# A helical minibinder against an Abi family protein

This site on the Abi family protein from Bifidobacterium longum posed a problem of mixed chemistry. Its helices displayed a long strip of hydrophobic side chains bordered by acidic and basic ones, so a binder had to cover a greasy surface while accommodating the charges beside it.

Target sequence: MKPAKTIDQIIGLMKKRGLAVTDEPRLRRALFDCNYYRLSGYFRSFQINPANGGNRFKTGTRDVDFLIPYMMDEELRNIILKGTAKVELALRSRFAYLLALDGNAYTNEKRSL

Starting design, a 78-residue minibinder: GVEEEFNKILETYEKTLDEALDKFEKEFKKIDKKYGKDDKKFEKEAKKAAKELIKEFKELNKETKKAYRKVFKKALNQ

Folding the sequences together gives this model.
């Protein structure tokens, strides 16, 4: 029904709610890479009364205060995903059933080798 | 800077992982050469090598997460 907000509209709304935007390119990139809802998981702790629907940012909150934790988590996630894929490839070509014993993504050795 | 510290951690992760994978491949070749015609013994020793790789990988992930958190704590404290 209502049109989706553009990234410009979202940034404007965050500024209106009291966010100090000190690195707009980085904030824009974060909003492009993930949706506002997912990013809100990183900025809720910087809002006033978020459990009661409050959407204003605490005085002095900067975009980098939540962008740095977000980027750190994303880099960690990407590194571990790449590492997991490498380990899976090395083990799957030989005996994937051993990976099922460790309770991770390598569970069905007898299927798609 | 802080960005440089993050990049160094990433580089160390990839290098350490590649070394662990190379060690596993070398160990697997030794096991295949020594026990390649004894399915039971081959499986036992190959499973042991795989568990060592998985252990090294889990420890690498743990240490990498710790290193990232340490750099983040430094960045947050100004």
């Amino acid at each position: 029904m209502k049109p989706a907000k553009t990234i410009d509209q979202i940034i404007g709304l965050m500024k209106k709610r009291g966010l100090a935007v000190t690195d707009e390119p980085r904030l824009r990139r974060a909003l492009f890479d993930c949706n506002y809802y997912r990013l809100s998981g990183y900025f809720r702790s910087f809002q006033i009364n978020p459990a009661n629907g409050g959407n204003r940012f605490k005085t002095g909150t900067r975009d980098v205060d939540f962008l740095i934790p977000y980027m750190m988590d994303e880099e960690l996630r990407n590194i571990i995903l790449k590492g997991t894929a490498k380990v899976e490839l090395a083990l799957r070509s030989r005996f994937a059933y051993l990976l099922a014993l460790d309770g991770n993504a390598y569970t069905n050795e007898k299927r798609s080798l | 800077g802080v960005e440089e510290e993050f990049n160094k951690i990433l580089e160390t992760y990839e290098k350490t992982l590649d070394e662990a994978l190379d060690k596993f491949e070398k160990e697997f070749k030794k096991i295949d050469k020594k026990y390649g015609k004894d399915d039971k013994k081959f499986e036992k020793e190959a499973k042991k090598a795989a568990k060592e790789l998985i252990k090294e990988f889990k420890e690498l992930n743990k240490e990498t997460k710790k290193a990232y958190r340490k750099v983040f704590k430094k960045a947050l404290n100004q």

The binder laid two helices along the strip. In the middle, its L10, Y13, L17, L21 and F57 covered the target from I79 to V87. At one end, binder F24, E25 and F28 met the region around target R94 and F95. At the other, binder Y68 and F72 lay against target M72 and its neighbours.

All structures and outcomes here came from computational prediction and assessment of the interface, and none was measured. Each mutant was built on the running best, initially the starting design, and compared with it.

## Helix 2 along the hydrophobic strip

I54F with Y68N vs. the running best: predicted binding was stronger. Binder I54 had packed on target L91, and the larger phenylalanine reached V87 as well. Binder Y68 had rested on target M72 and L76, whereas asparagine kept L76, gave up M72 and formed a hydrogen bond to D73. Elsewhere, binder F6 and L10 gained target E75 and binder Y13 gained target I80, while some other packing was lost.

Either fuller hydrophobic coverage or a polar partner for the target's aspartate could have helped, but the substitutions were not tested separately. Both were carried forward.

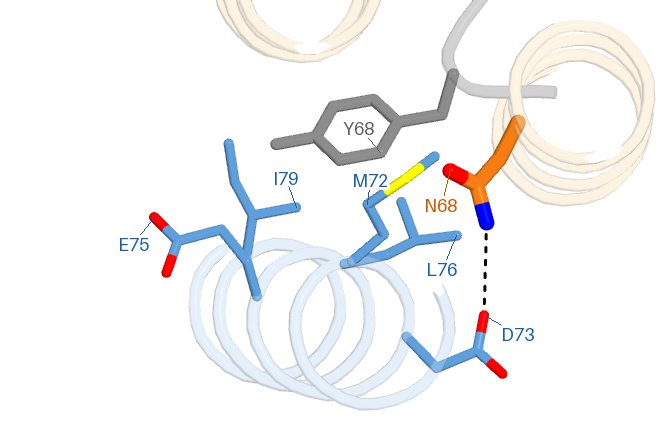
Binder Y68N near target M72, D73, E75, L76 and I79, with the old side chain gray, the new one orange and target residues blue. Each close-up shows one of several predicted models, with close polar atoms joined by dashes; a bond that most other predictions lack is treated as absent in the text.

## Helix 1 beside target G83 and K86

For binding to the target, E14K with L17A was predicted to be highly detrimental. Binder E14 had packed on target I79, and binder L17 on target G83. The mutant could not be placed reliably on the target, so its contacts were unknown. Alanine may have left a hollow over the glycine, which has no side chain to fill it, or lysine may have been repelled by nearby target K82. The pair was discarded.

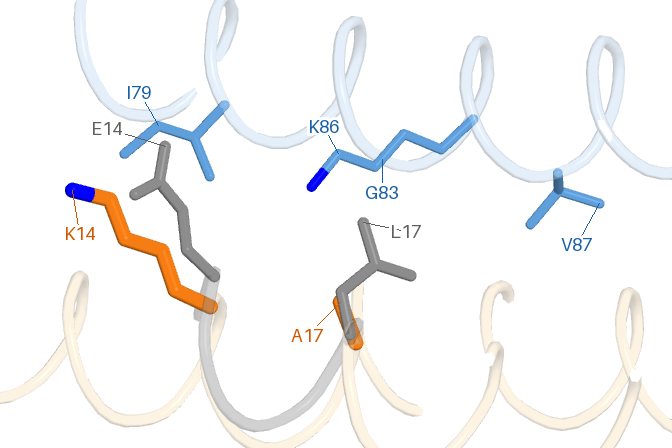
Binder L17A and E14K with target I79, G83, K86 and V87.

Put simply, D18E left the binder sticking about as tightly as before in the model. Binder D18 had formed a salt bridge with target K86, while the longer glutamate found no lasting partner. This suggested that the bridge contributed little, as is common for ion pairs exposed to water. The running best kept D18.

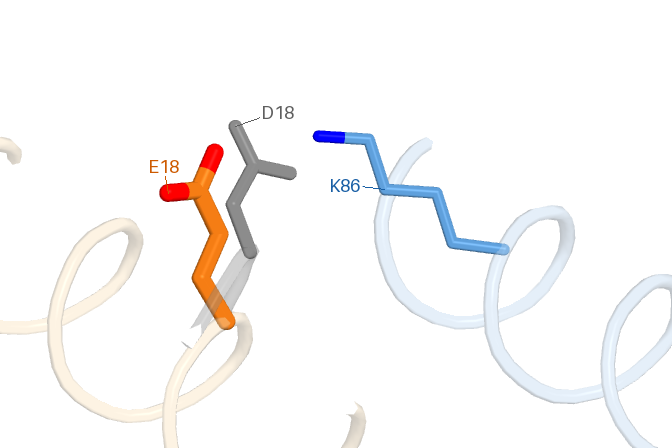
Binder D18E with target K86.

## The edge around target D73

As for the F72K variant, it was predicted to bind the target better. Binder F72 had packed on target P69. Lysine preserved that contact, lay against target D73 and formed a salt bridge with it, although binder L10 lost target E75.

Lysine seemed to suit this edge because its hydrocarbon stem could pack on the proline while its charged tip paired with the aspartate. As the only substitution, it accounted for the gain, and it joined I54F and Y68N in the running best.

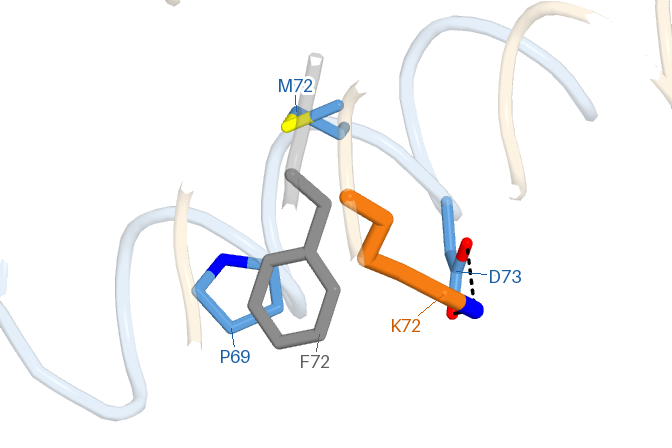
Binder F72K with target P69, M72 and D73.

## Around target R94, F95 and E109

In silico, E14R with F28W made little difference to affinity. In the running best, binder E14 packed on target I79 and formed a salt bridge with K82, and arginine retained only the packing. At binder position 28, tryptophan stayed on target R94 but exchanged F95 for L98. Binder F42 gained target Y97 and L98, while binder E43 came near the like charge of target D102. Gains and losses may have cancelled, and neither substitution was kept.

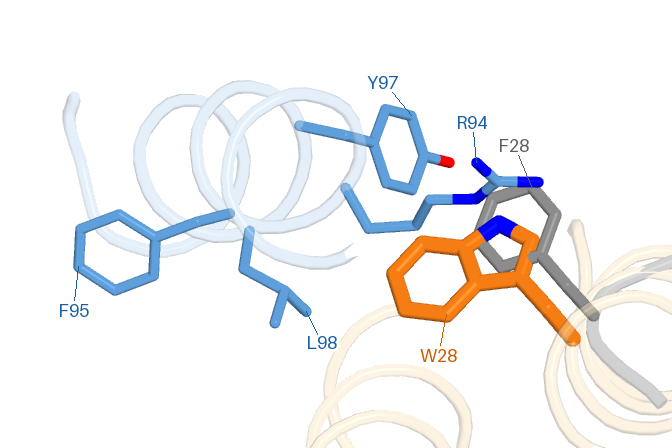
Binder F28W with target R94, F95, Y97 and L98.

Binding-wise, the variant with F28I and N61D was predicted to be severely impaired. Binder position 28 moved from target R94 and F95 to L91. Binder N61 had hydrogen-bonded to target E109, but aspartate only grazed target L76. The whole binder shifted, with its L10 and Y13 losing target I79 and its F6, I9 and L10 settling on target I68, M72 and E75, respectively.

Replacing an amide donor with a negative charge near a glutamate was a plausible cause, although this mutant alone could not separate the two substitutions. It was set aside.

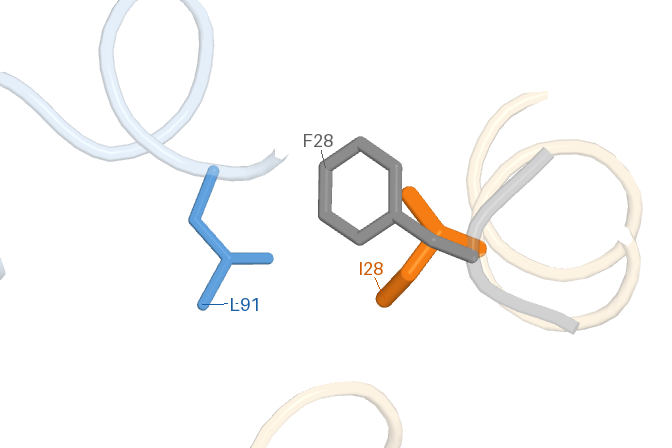
Binder F28I with target L91, the old binder laid onto the new pose.

F28I alone vs. the running best: predicted binding was equivalent. Isoleucine lost the phenylalanine's packing on target R94 and F95 and made no stable contact in its place. Binder F42 picked up target L98, and binder D39 approached the similarly charged target D102. The ring thus appeared dispensable, which pointed to N61D, by itself or in combination, as the source of the preceding loss. F28I was not retained.

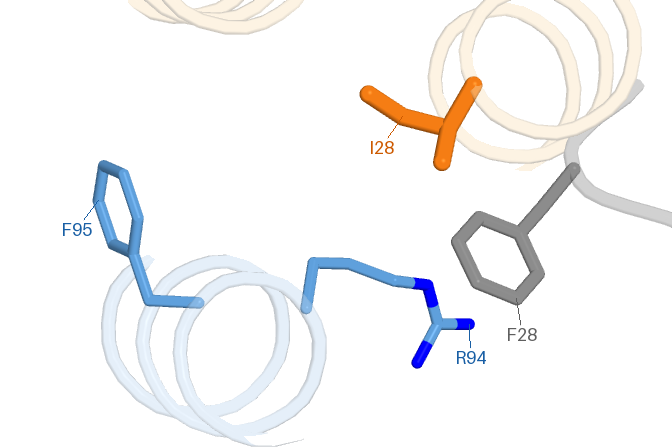
Binder F28I with target R94 and F95.

For binding to the target, K58Y was computed to be neutral. Binder K58 had only brushed target E109, and tyrosine engaged nothing consistently. New packing of binder E43 on target L98 and binder A50 on target F95 brought no clear benefit. Position 58 seemed too peripheral to make use of an aromatic ring, and the lysine stayed.

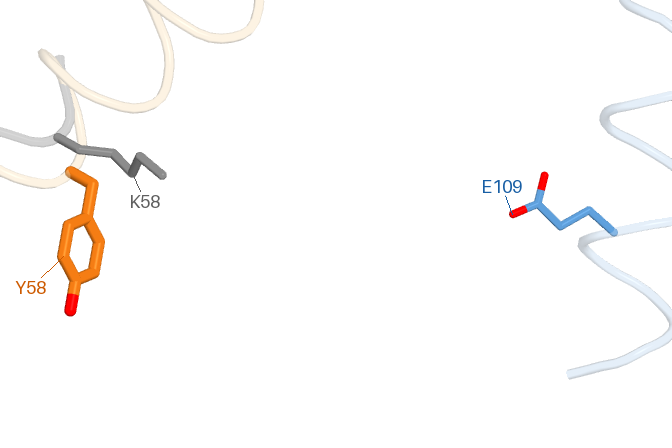
Binder K58Y with target E109.

Put simply, D18S with F28M left the modelled grip on the target much as it was. Serine gave up the salt bridge to target K86, and methionine held target R94 but released F95. Binder F42 again reached target L98. The result agreed with the tolerance already seen at both positions, and the running best stood.

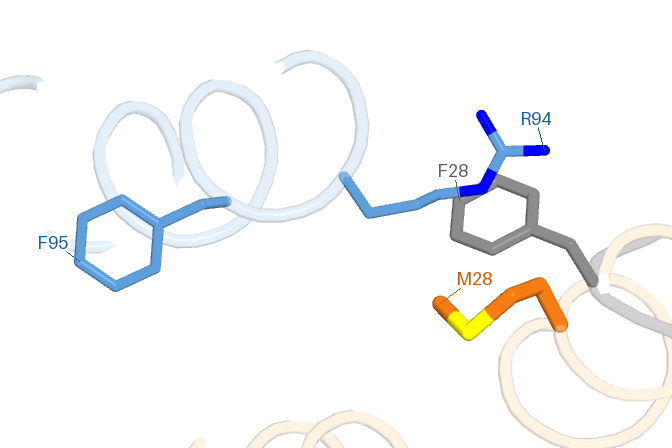
Binder F28M with target R94 and F95.

The A46L variant was expected to bind the target about the same. Binder A46 had touched target F95, and leucine extended across R94, F95 and L98. Binder F42 gained target Y97, but binder F28 lost target F95. Leucine may have partly taken over surface that a neighbour already covered, leaving little net gain. It was not adopted.

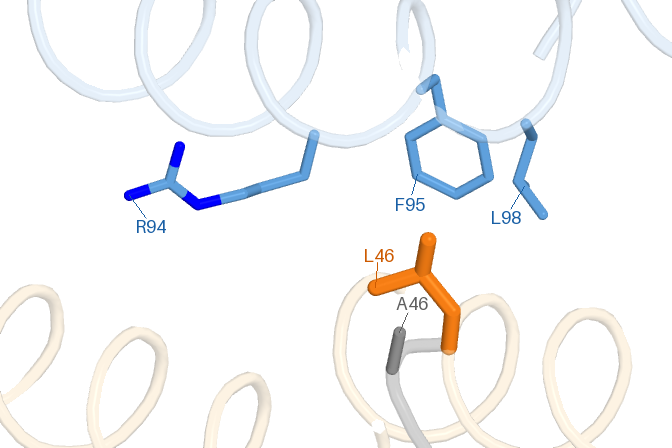
Binder A46L with target R94, F95 and L98.

In silico, F28L did not appreciably alter affinity. Where phenylalanine had contacted target R94 and F95, leucine kept only F95. Methionine had kept only R94 with a similar outcome, so neither contact looked essential. Binder F28 remained.

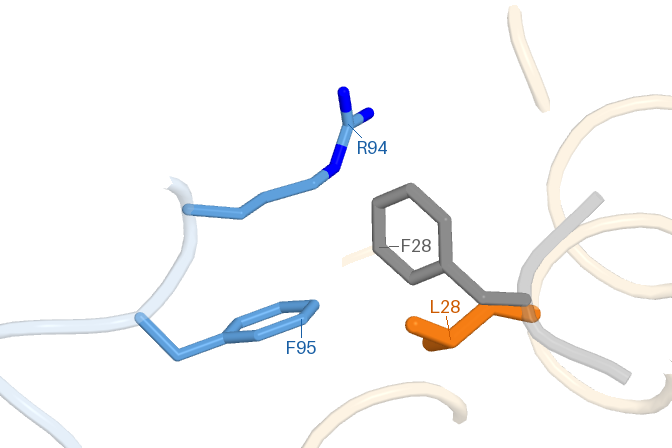
Binder F28L with target R94 and F95.

## The stretch from target M72 to I79

Binding-wise, the N68Q variant was predicted to be improved. Binder N68 had hydrogen-bonded to target D73 and packed on L76. Glutamine preserved both interactions, and it also packed on target M72 and hydrogen-bonded to that residue's backbone. On helix 1, binder V2, E3 and F6 gained target M72, I68 and M71, respectively.

The extra methylene apparently let the same amide group reach the backbone while lying across hydrophobic surface. Q68 was carried forward with F54 and K72.

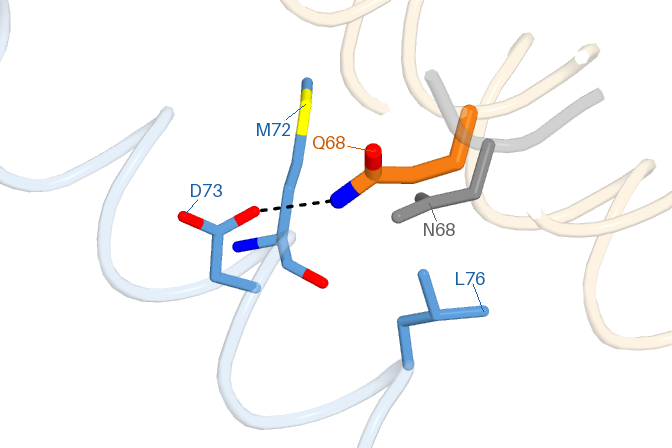
Binder N68Q with target M72, D73 and L76.

L10Y vs. the running best: predicted binding was far weaker. Binder L10 had packed on target I79, and tyrosine touched both I79 and E75. Binder E3 lost target I68 and binder F6 lost target E75, although binder L17, F54 and K65 gained packing elsewhere. These exchanges did not readily explain so large a drop. The bulky, polar-tipped ring may have fitted poorly in the leucine's space, and L10 was kept.

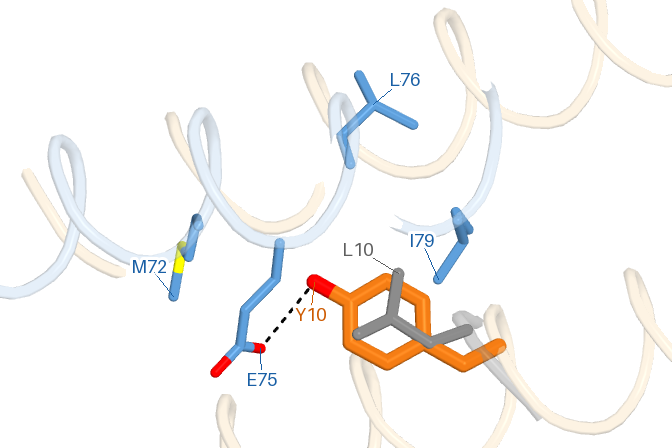
Binder L10Y with target M72, E75, L76 and I79.

## The C-terminal part of helix 1

For binding to the target, K29D was neutral in the prediction. Neither lysine nor aspartate made a persistent contact with the target, which probably explained why reversing the charge mattered so little. The substitution was not kept.

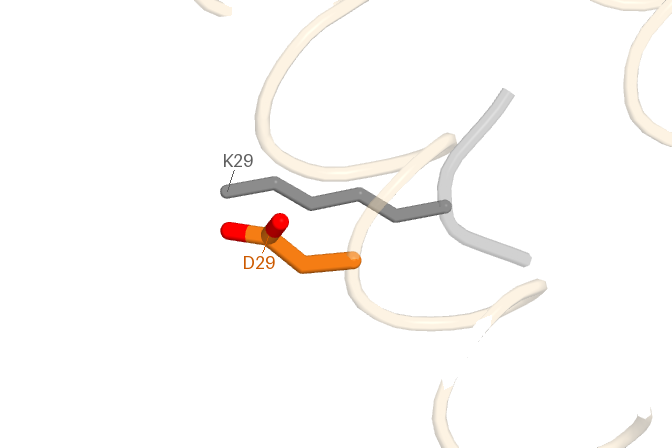
Binder K29D, with no target residue close enough to be drawn.

Put simply, E25N with F28S was predicted to leave the binder holding on about as before. The salt bridge from binder E25 to target R94 dwindled to a glancing contact with asparagine. Serine at position 28 packed on that arginine, as phenylalanine had, and added a hydrogen bond to it. The new bond may have offset the lost bridge, or this end may simply have contributed little. Neither substitution went forward.

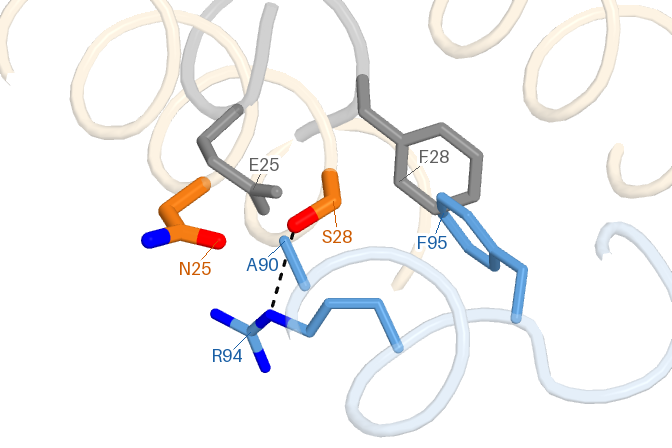
Binder F28S and E25N with target A90, R94 and F95.

## The centre, from target I79 to V87

The F57G variant was expected to bind the target worse. Binder F57 had spread over target G83, T84 and V87, and glycine held none of them. The ring probably filled the shallow depression at the target's glycine. Glycine also tends to destabilize helices, which could have added to the cost. F57 stayed.

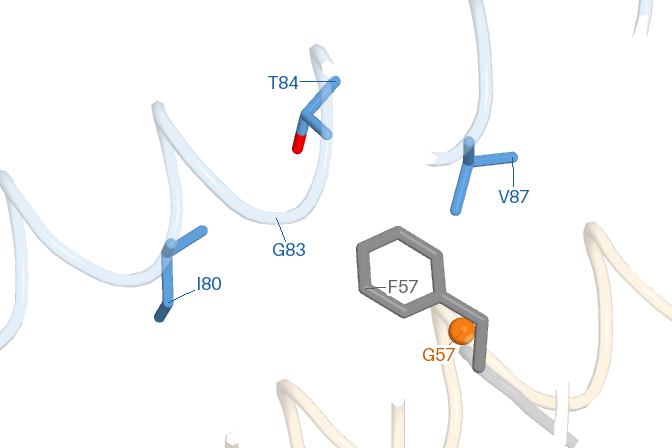
Binder F57G with target I80, G83, T84 and V87.

In silico, Y13N lowered affinity sharply. Binder Y13 had packed on target I79 and I80, whereas asparagine had no dependable contact and the binder adopted a different pose. A small polar amide seemed unable to replace a broad ring over these isoleucines, suggesting that Y13 helped to position the whole binder. The tyrosine was retained.

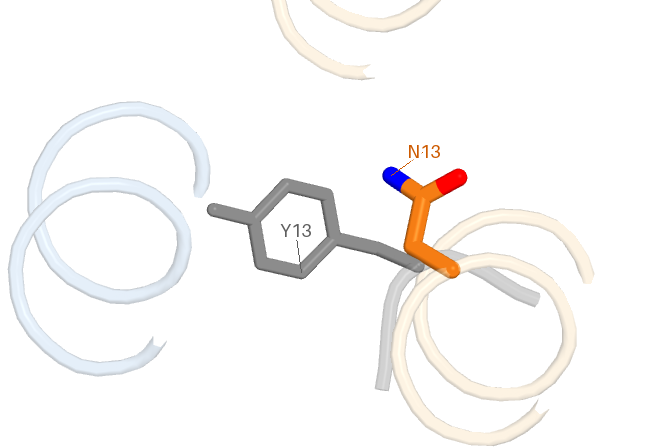
Binder Y13N, the old binder laid onto the new pose, with no target residue near enough to be drawn.

## The ends of the strip, at target M72 and F95

Binding-wise, the Q68L variant was impaired in the model. Leucine kept the glutamine's packing on target L76, but lost its packing on M72 and its hydrogen bonds to D73 and the M72 backbone. Binder K65 and A75 gained target L76 and M72, respectively, while binder F6 lost target M71. Because leucine is similar in size but nonpolar, the result supported a role for the amide. Q68 was kept.

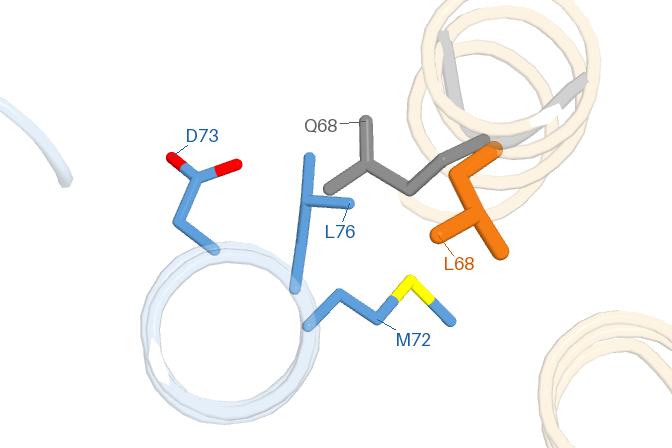
Binder Q68L with target M72, D73 and L76.

V2M with K47V vs. the running best: computed binding was weaker. Binder V2 had packed on target M72, and methionine added target I68. Binder K47 had skimmed target F95, and valine made only faint contact with F95 and L98. Meanwhile, binder F6 lost target M71, and binder K72 and L76 both lost target P69.

The longer methionine may have displaced its neighbours, or valine, a poor helix former, may have unsettled helix 2. The effects could not be separated, and the pair was dropped.

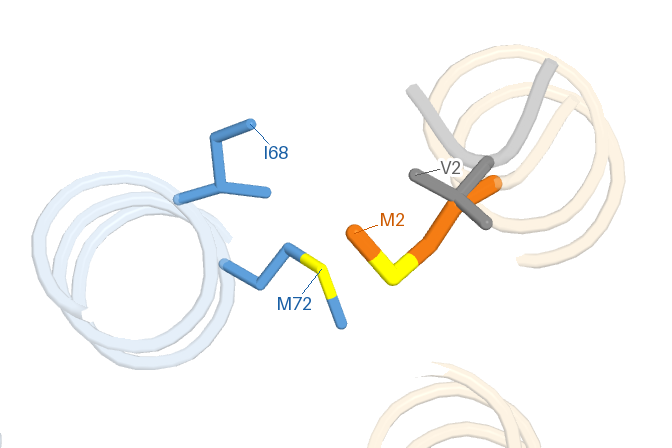
Binder V2M with target I68 and M72.

## The whole interface

The overall best design differed from the start by I54F, Y68Q and F72K. It was predicted to bind far better than the starting design, with a confidently modelled interface.

Final sequence: GVEEEFNKILETYEKTLDEALDKFEKEFKKIDKKYGKDDKKFEKEAKKAAKELFKEFKELNKETKKAQRKVKKKALNQ

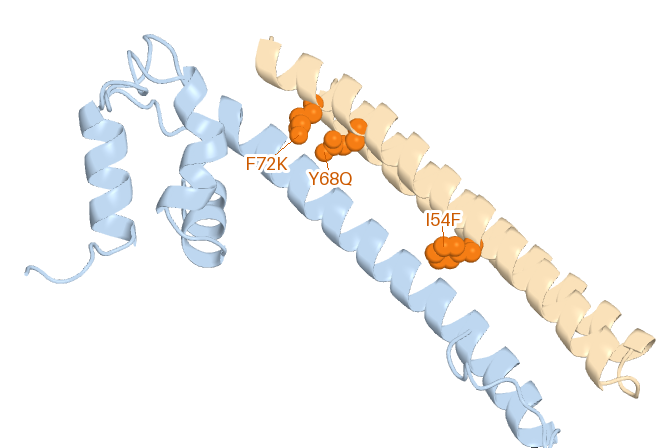
The whole final complex, with the target pale blue, the binder pale orange and the side chains changed by I54F, Y68Q and F72K as orange spheres.

The predictions favored a well-fitted hydrophobic centre: leucine at binder position 10 on target I79, an aromatic ring at 13 over target I79 and I80, and another at 57 over target G83, T84 and V87. Binder L17 and F54 may also have contributed, but each was changed only in a pair, and F54 showed no regular target contact in the final model.

Around target M72 and D73, they favored long side chains that could both pack and make polar bonds, namely glutamine at binder position 68 and lysine at 72. Binder positions 18, 25, 28, 29, 46 and 58 tolerated the substitutions tried, without clear gain.

The changes to avoid, by these predictions, were shrinking binder Y13 or F57, enlarging L10 to tyrosine and replacing the amide at 68 with leucine. The pairs E14K with L17A, F28I with N61D, and V2M with K47V were also disfavored, with an acid at binder position 61, near target E109, a particular suspect.